The binder covers a patch of NAD(P)H-hydrate epimerase from Alkalibacterium where several loops meet a short helical stretch. The surface mixes exposed backbone, hydrophobic side chains and charged groups.

The target sequence is: MSLSVSAKEMKAIDECTIHTIGIPSLVLMERAALGIVEALLSDMTFKQPIILCGPGNNGGDGLAIGRILYLMGYEVTLCLIGPPDKWTDQTQVQHQIATNLKLSVLDDVPDNMNEGYDIVIDALFGIGLDREVESPFKEVIERINQFKGPVVSVDIPSGLSADTGRRFNTAVIANRTYTIGFNKQGFEQLSAKALTGKVTIIDIGYPPEKMIKHFLESREKNE

The starting design, a helical minibinder of 63 residues, is: MSESEIERLENIKSVLKELYEKAKKAGVSPKAAKFLKKFPNPEEFDKKTQEEALDLIDELEDI

Folding the sequences together gives this model.
């Protein structure tokens, strides 16, 4: 197994798992959400989480996490930042599930996160971020970084490059990062460790690296 | 200040110190030395101070 993956490698592993092997994307998302909830509840005590979701699949993971916690009895606040035409299909599904359960999904962050919440869960961006963070997400990250309680990042602290371990322009400063599937190449940099806090790798059922390499080689038709 | 905020601050300090010790061997950053000598207390850990610390970390990583 590789010690760490690039964003491109992680995307290839995900694409192979979904399209060559056939584990549906939503199944992987549910496993990610369940694994993160299990690890989070093992590591921390809270009752009133606020979960800040972006429009991409990292936000979909956040919505699923929030739903699971809500159904367990937690007082969950969900925020999904970004216009609906920017949501991925998977995030749209998770939003619809929350709506069907009467779990309110806010379209903006409450004015003062330091009142009413005992943990922030960052789910704004994962491996898909490839440029500087723009408004309104830049301001959301800055507000997360002023939160007095624990900060946990889903997959990657939002704003951190999975490849280089550097901030694009701003990034979440997390106490813990629950990274999905594999460690990220950028997390090996000391600069990244200042932002990730403690990293836990969440196994969501990706095949072993050797099996993935075999499938990727077969897809290239040069085997 | 909460334990979580102190933990984030101490983590940044630890990373900055480690990078500074590596850079000192290679010919030094006076800005990092000054910042570490007067490292912010938890009540001073605001947006400006966070950005300054993280910018120094990025600079030292380039060395």
């Amino acid at each position: 197994m590789s010690l760490s993956v690039s964003a491109k490698e992680m995307k290839a592993i995900d694409e192979c798992t979904i399209h060559t092997i056939g584990i549906p994307s939503l199944v992987l998302m549910e496993r990610a959400a369940l694994g993160i909830v299990e690890a989070l509840l093992s590591d921390m005590t809270f009752k009133q989480p606020i979960i800040l979701c972006g429009p991409g699949n990292n936000g979909g993971d956040g919505l699923a996490i929030g739903r699971i916690l809500y159904l367990m009895g937690y007082e969950v606040t969900l925020c999904l930042i970004g216009p609906p035409d920017k949501w991925t299909d998977q995030t749209q599904v998770q939003h619809q599930i929350a709506t069907n359960l009467k779990l309110s999904v806010l379209d903006d962050v409450p004015d003062n996160m330091n009142e009413g919440y005992d943990i922030v869960i960052d789910a704004l961006f994962g491996i898909g971020l490839d440029r500087e963070v723009e408004s309104p997400f830049k301001e959301v990250i800055e507000r997360i970084n002023q939160f007095k309680g624990p900060v946990v990042s889903v997959d990657i602290p939002s704003g951190l490059s999975a490849d280089t371990g550097r901030r694009f322009n701003t990034a979440v400063i997390a106490n813990r990062t629950y990274t999905i599937g594999f460690n990220k190449q950028g997390f090996e940099q000391l600069s990244a460790k200042a932002l990730t806090g403690k990293v836990t790798i969440i196994d969501i059922g990706y095949p072993p690296e050797k099996m993935i390499k075999h499938f990727l080689e077969s897809r290239e038709k040069n085997e | 200040m909460s334990e979580s905020e102190i933990e984030r601050l101490e983590n940044i300090k630890s990373v900055l110190k480690e990078l500074y010790e590596k850079a000192k061997k290679a010919g030094v950053s006076p800005k990092a030395a000054k910042f570490l000598k007067k490292f912010p207390n938890p009540e001073e850990f605001d947006k400006k101070t966070q950005e300054e610390a993280l910018d120094l970390i990025d600079e030292l990583e380039d060395i």

The binder touches the target mainly through its first and fourth helices. All structures and outcomes here come from comparing computer predictions, and none is measured. Each variant is built on the running best, initially the starting design.

## Lysine 47 to arginine

Lys47, in the binder's third helix, forms a salt bridge with the target's Glu142. Does changing it to arginine improve binding, or is it a liability? Neither: it is predicted to be neutral, and lysine stays. Arg47 loses the bridge and only grazes the target's Gln146, suggesting that the bridge matters little.

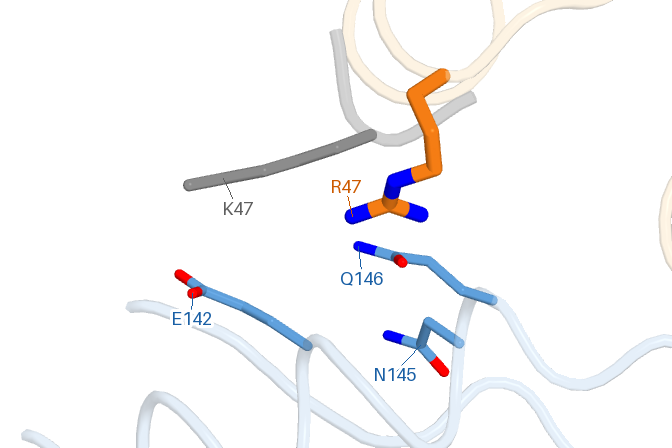
Lysine 47 to arginine, with the old side chain gray, the new one orange, and the target's Glu142, Asn145 and Gln146 blue. Throughout, dashed lines are the polar contacts of just the one model drawn; only those that persist from model to model count as bonds in the text.

## Valine 15 to tryptophan, lysine 47 to histidine

Val15, in the first helix, rests against the target's Leu190, Lys193 and Ala194, while the binder's Lys47 pairs with Glu142. Do tryptophan at 15 and histidine at 47 make a better binder? No, a worse one is predicted.

Trp15 keeps valine's partners, His47 meets the target's Gln146, and the binder's Glu18 loses touch with Leu190. Tryptophan may be too bulky, but the two changes cannot be separated.

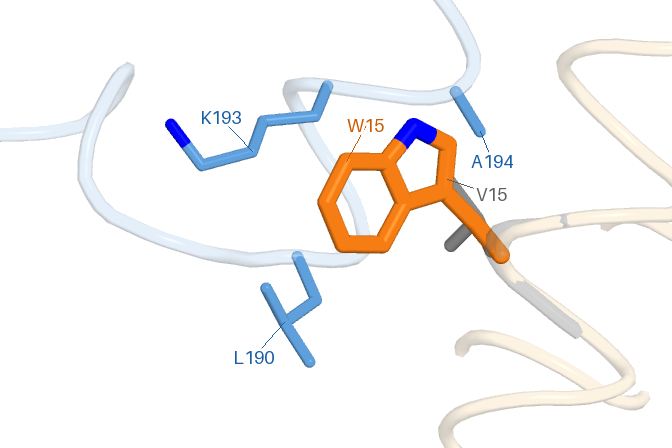
Valine 15 to tryptophan, beside the target's Leu190, Lys193 and Ala194.

## Leucine 54 to alanine

Leu54, in the fourth helix, nestles among the target's Arg167, Ile173 and Leu195. Suppose it becomes alanine: what happens to binding? It is expected to weaken. Ala54 only brushes Arg167, and its methyl group is probably too small to cover this hydrophobic patch.

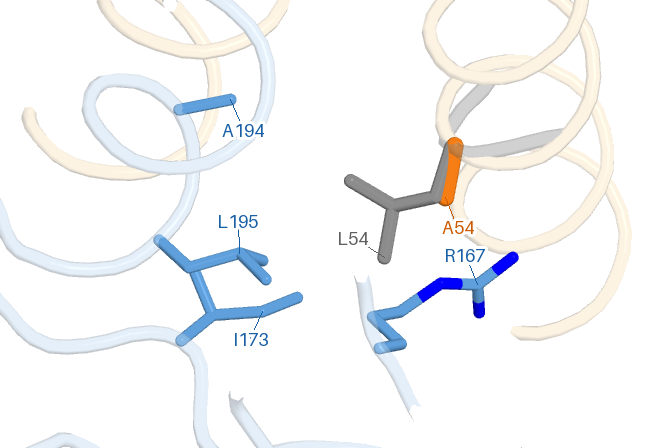
Leucine 54 to alanine, with the target's Arg167, Ile173 and Leu195.

## Aspartate 58 to phenylalanine, glutamate 61 to glutamine

Further along that helix, Asp58 forms a salt bridge with the target's Arg167, and Glu61 contacts the target's Arg166 and Ser191. How do phenylalanine at 58 and glutamine at 61 alter recognition of the target? Predicted recognition improves, and this variant becomes the running best.

Phe58 lies against the target's Arg166, Arg167, Ser191 and Leu195. Gln61 hydrogen-bonds to the target's Gln189 and Ser191, and to the backbone of Leu190 and Ser191. The ring plausibly buries more surface while the amide adds a hydrogen-bond donor, though this variant cannot divide the credit.

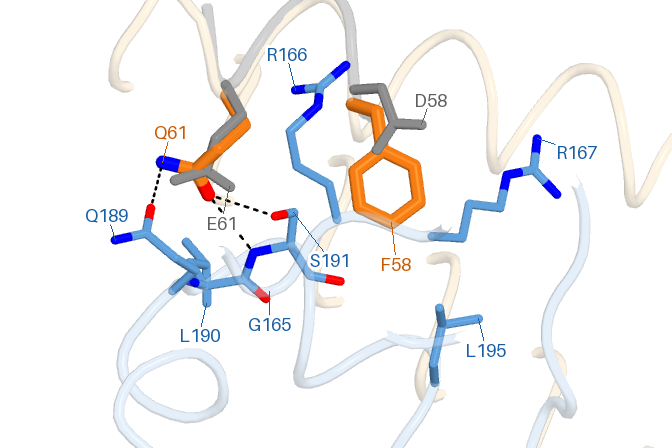
Aspartate 58 to phenylalanine and glutamate 61 to glutamine, with the target's Arg166, Arg167, Gln189, Ser191 and Leu195.

## Isoleucine 12 to phenylalanine

Ile12, in the first helix, touches the target's Ile173. Is phenylalanine here a help or a liability? It's a predicted liability. Phe12 reaches the target's Ala194 as well as Ile173, but a rigid ring may fit this space less comfortably.

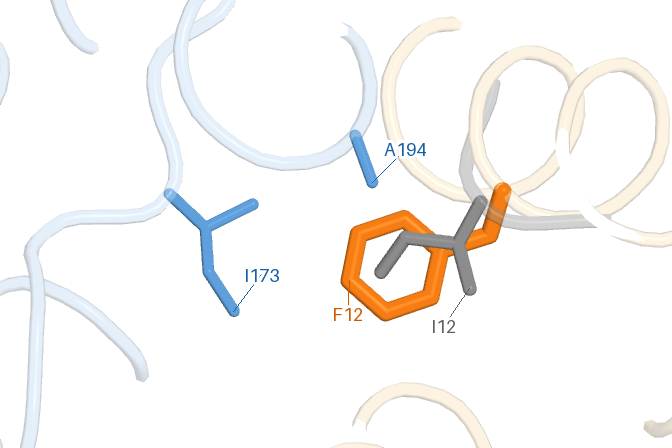
Isoleucine 12 to phenylalanine, beside the target's Ile173 and Ala194.

## Leucine 19 to methionine

Leu19, also in the first helix, sits against the target's Leu190 and Ser191. Does methionine here make a better binder? No, the modelled binding is worse. Met19 keeps both partners, but the binder's Gln61 trades its hydrogen bonds to the target's Gln189 and nearby backbone for one to Thr164's backbone. The longer side chain may unsettle this corner.

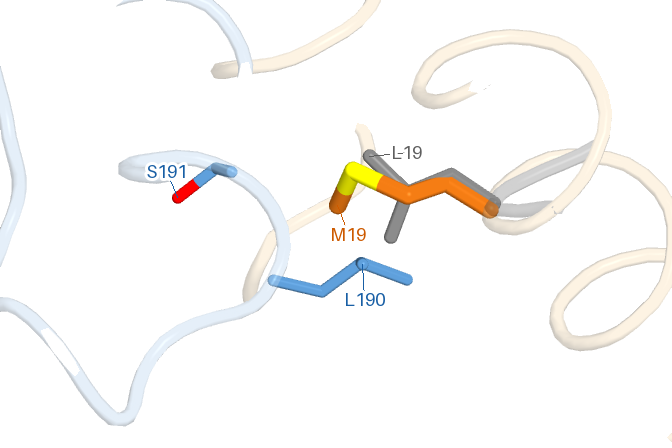
Leucine 19 to methionine, against the target's Leu190 and Ser191.

## Glutamine 61 to glutamate

The binder's Gln61 hydrogen-bonds with the target's Gln189, Leu190 and Ser191. What happens if it reverts to glutamate while Phe58 stays? Predicted binding weakens. Glu61 holds on to Ser191 alone, perhaps because a carboxylate cannot donate hydrogen bonds as an amide can. Glutamine therefore seems to contribute to the earlier paired gain, and it stays.

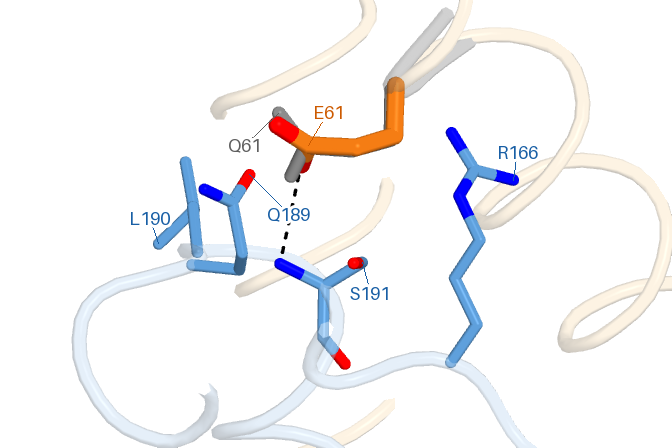
Glutamine 61 to glutamate, with the target's Arg166, Gln189, Leu190 and Ser191.

## Glutamine 50 to lysine

In the running best, Gln50 of the fourth helix leans on the target's Ile173. How does lysine here alter recognition? It improves in the prediction, and the change is carried forward.

Lys50 keeps the Ile173 contact and hydrogen-bonds to the backbone of the target's Asn145. Its long hydrocarbon stem and terminal amine seem suited to doing both. The binder's Gln61 loses its bonds to the target's backbone, so those appear dispensable.

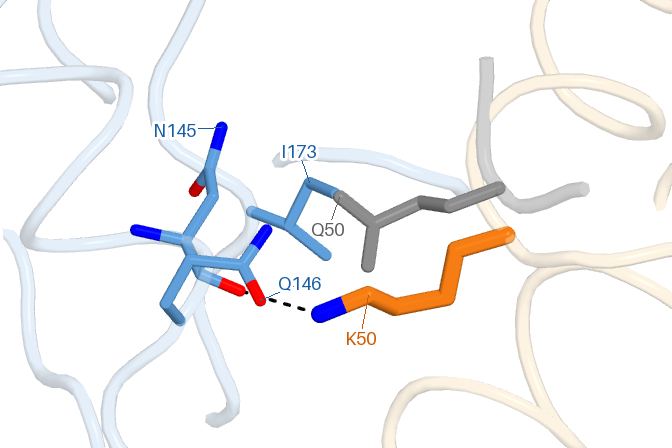
Glutamine 50 to lysine, with the target's Asn145, Gln146 and Ile173.

## Lysine 47 to glutamate

By now, the binder's Lys47 has no lasting contact with the target. Does glutamate here improve binding, or is it a liability? The prediction makes it a liability. Glu47 skims the target's Asn145 and Gln146, while the first helix loses some packing against the target's Asn175 and Ala194. Reversing the charge may shift the binder, but the local contacts offer no clear explanation.

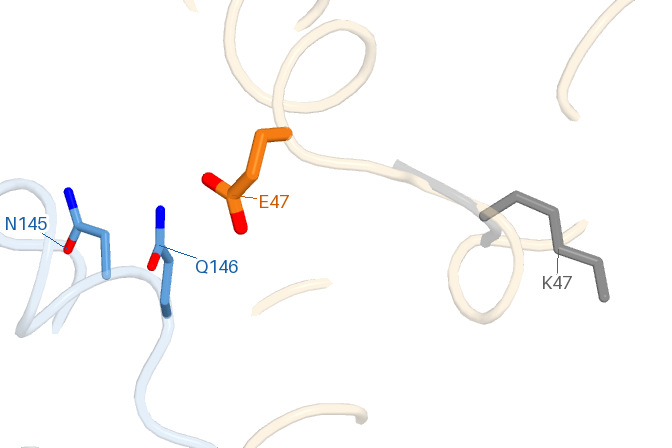
Lysine 47 to glutamate near the target's Asn145 and Gln146, with the old binder laid onto the new pose.

## Serine 4 to alanine, isoleucine 6 to leucine

Early in the first helix, Ser4 touches the target's Gly149 and Pro150 and bonds through its backbone to Asn175. The binder's Ile6 has no consistent target partner. Do alanine at 4 and leucine at 6 make a better binder? No, predicted binding is about the same, and neither is kept. Ala4 preserves serine's contacts, which apparently need no hydroxyl, and Leu6 stays off the interface.

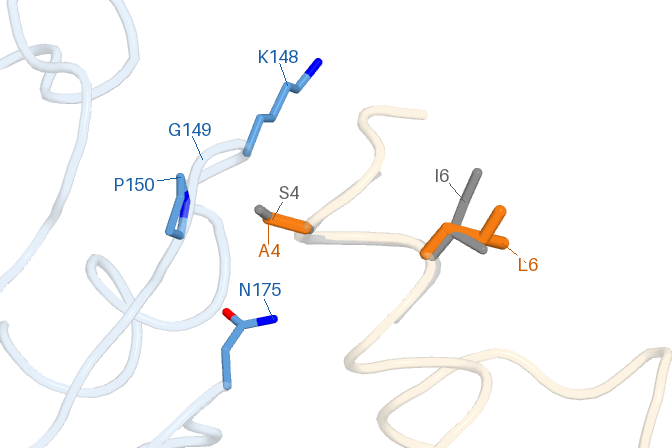
Serine 4 to alanine and isoleucine 6 to leucine, with the target's Gly149, Pro150 and Asn175.

## Serine 2 to threonine, glutamate 51 to phenylalanine

Ser2, in the binder's opening loop, hydrogen-bonds to the backbone of the target's Lys148. Glu51, in the fourth helix, forms a salt bridge with the target's Arg167. Suppose they become threonine and phenylalanine, respectively: what happens to binding? Little change is expected, and the running best stands.

Thr2 adds packing against Lys148, while Phe51 swaps the bridge for contact with the target's Asn145. These effects may be small, or may cancel.

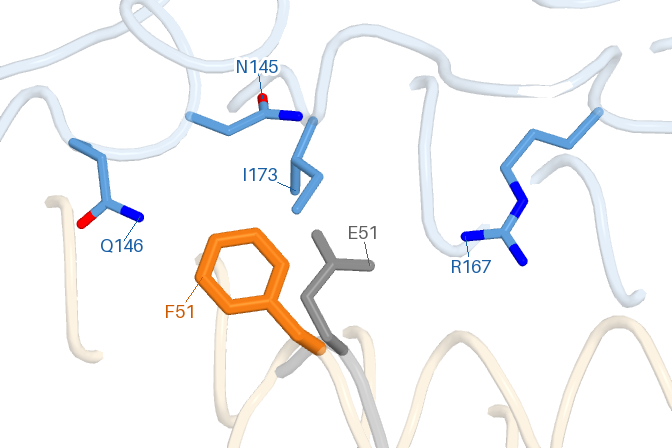
Glutamate 51 to phenylalanine, with the target's Asn145, Gln146, Arg167 and Ile173.

## Serine 4 to alanine, lysine 47 to glutamate

The binder's Ser4 meets the target's Gly149, Pro150 and Asn175, while its own Lys47 remains free of the target. How do alanine at 4 and glutamate at 47 alter recognition? Computed recognition worsens. Ala4 retains its contacts, but the first helix loses the same packing as with Glu47 alone, pointing to glutamate as the cause.

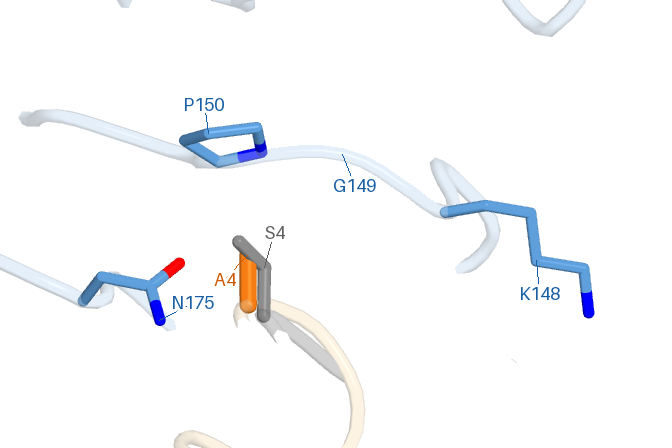
Serine 4 to alanine, near the target's Gly149, Pro150 and Asn175.

## Serine 4 to alanine

Does changing only Ser4, beside the target's Gly149 and Pro150, to alanine help or hinder? Neither: it is neutral in the prediction, and serine stays. The packing and the backbone bond to the target's Asn175 survive, so either small residue seems to serve.

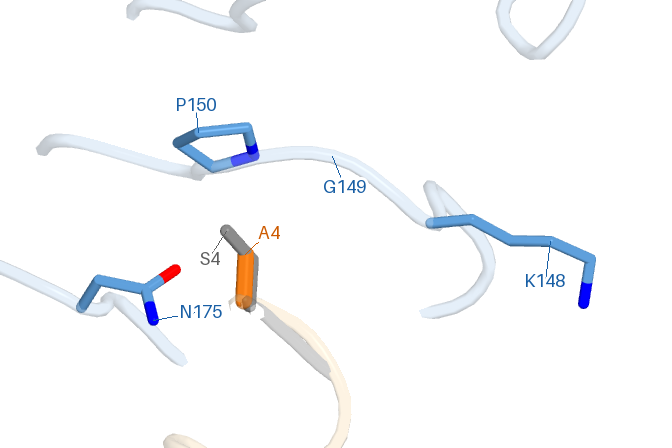
Serine 4 to alanine, with the target's Lys148, Gly149, Pro150 and Asn175.

## Serine 2 to threonine

The binder's Ser2 bonds to the backbone of the target's Lys148. Does threonine alone make a better binder? No, it is predicted to be much the same and is not kept. Thr2 retains the bond and adds packing against Lys148, probably too peripheral to matter.

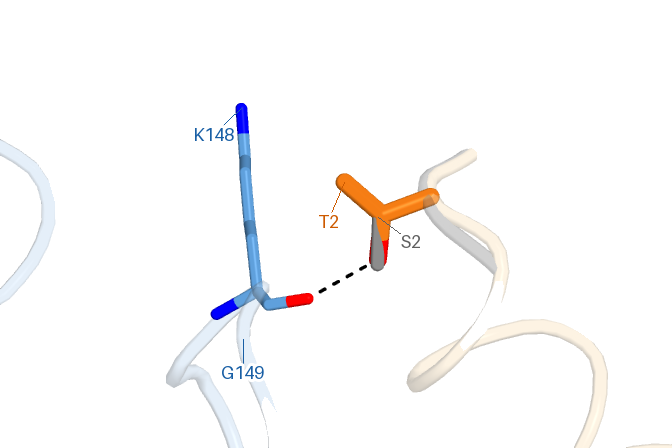
Serine 2 to threonine, beside the target's Lys148 and Gly149.

## Arginine 8 to aspartate

From the first helix, Arg8 hydrogen-bonds to the target's Asn175 and the backbone of Phe147 and Gly149, while lying along Ile173, Ala174 and Asn175. What happens if it becomes aspartate? Binding is predicted to weaken greatly.

Asp8 still reaches Ile173 and Asn175, but the backbone bonds vanish and the binder's Ile12 loses its contacts. A short, acidic side chain presumably cannot replace arginine as a donor to backbone carbonyls.

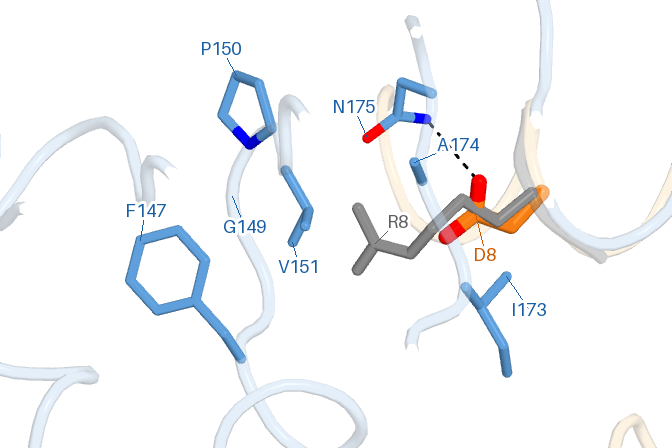
Arginine 8 to aspartate, with the target's Phe147, Gly149, Ile173 and Asn175.

## Isoleucine 12 to phenylalanine, with Lys50 present

The binder's Ile12 now touches both Ile173 and Ala194 on the target. How does phenylalanine alter recognition in this setting? Predicted recognition is far worse. Phe12 has the same partners, so contacts alone don't explain the drop, although crowding would fit both phenylalanine variants.

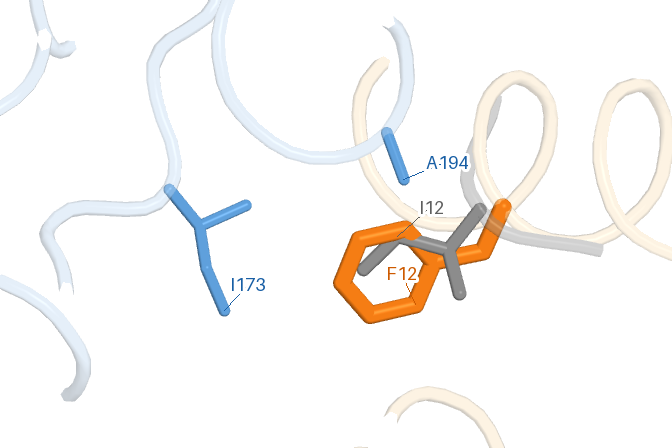
Isoleucine 12 to phenylalanine, against the target's Ile173 and Ala194.

## What the target wants

The best design overall carries glutamine 50 to lysine, aspartate 58 to phenylalanine and glutamate 61 to glutamine. It is predicted to bind far better than the start, with a confidently modelled interface.

Its sequence is: MSESEIERLENIKSVLKELYEKAKKAGVSPKAAKFLKKFPNPEEFDKKTKEEALDLIFELQDI

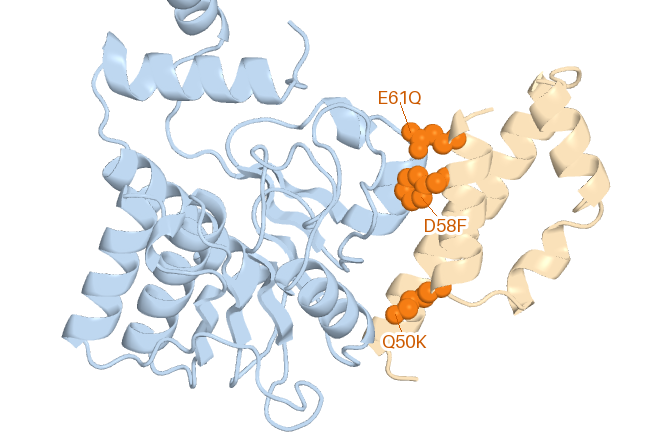
The final complex, with the target pale blue, the binder pale orange and the changed side chains as orange spheres.

On the binder's first helix, the predictions favor arginine at 8 to reach the target's loop backbone. They also favor branched aliphatic residues, Ile12, Leu19 and probably Val15, against the target's Ile173, Leu190 and Ala194.

On the fourth helix, they favor lysine at 50 to reach the backbone of the target's Asn145, leucine at 54 to cover its Ile173 and Leu195, and a neutral amide at 61 beside its Ser191. Phenylalanine at 58 appears to suit the target's Arg166 and Arg167, though its gain is seen only alongside Gln61.

Conservative changes at binder positions 2, 4 and 6 make little predicted difference. The predictions argue against aspartate at 8, glutamate at 47 or 61, phenylalanine at 12, methionine at 19, and trimming position 54 to alanine.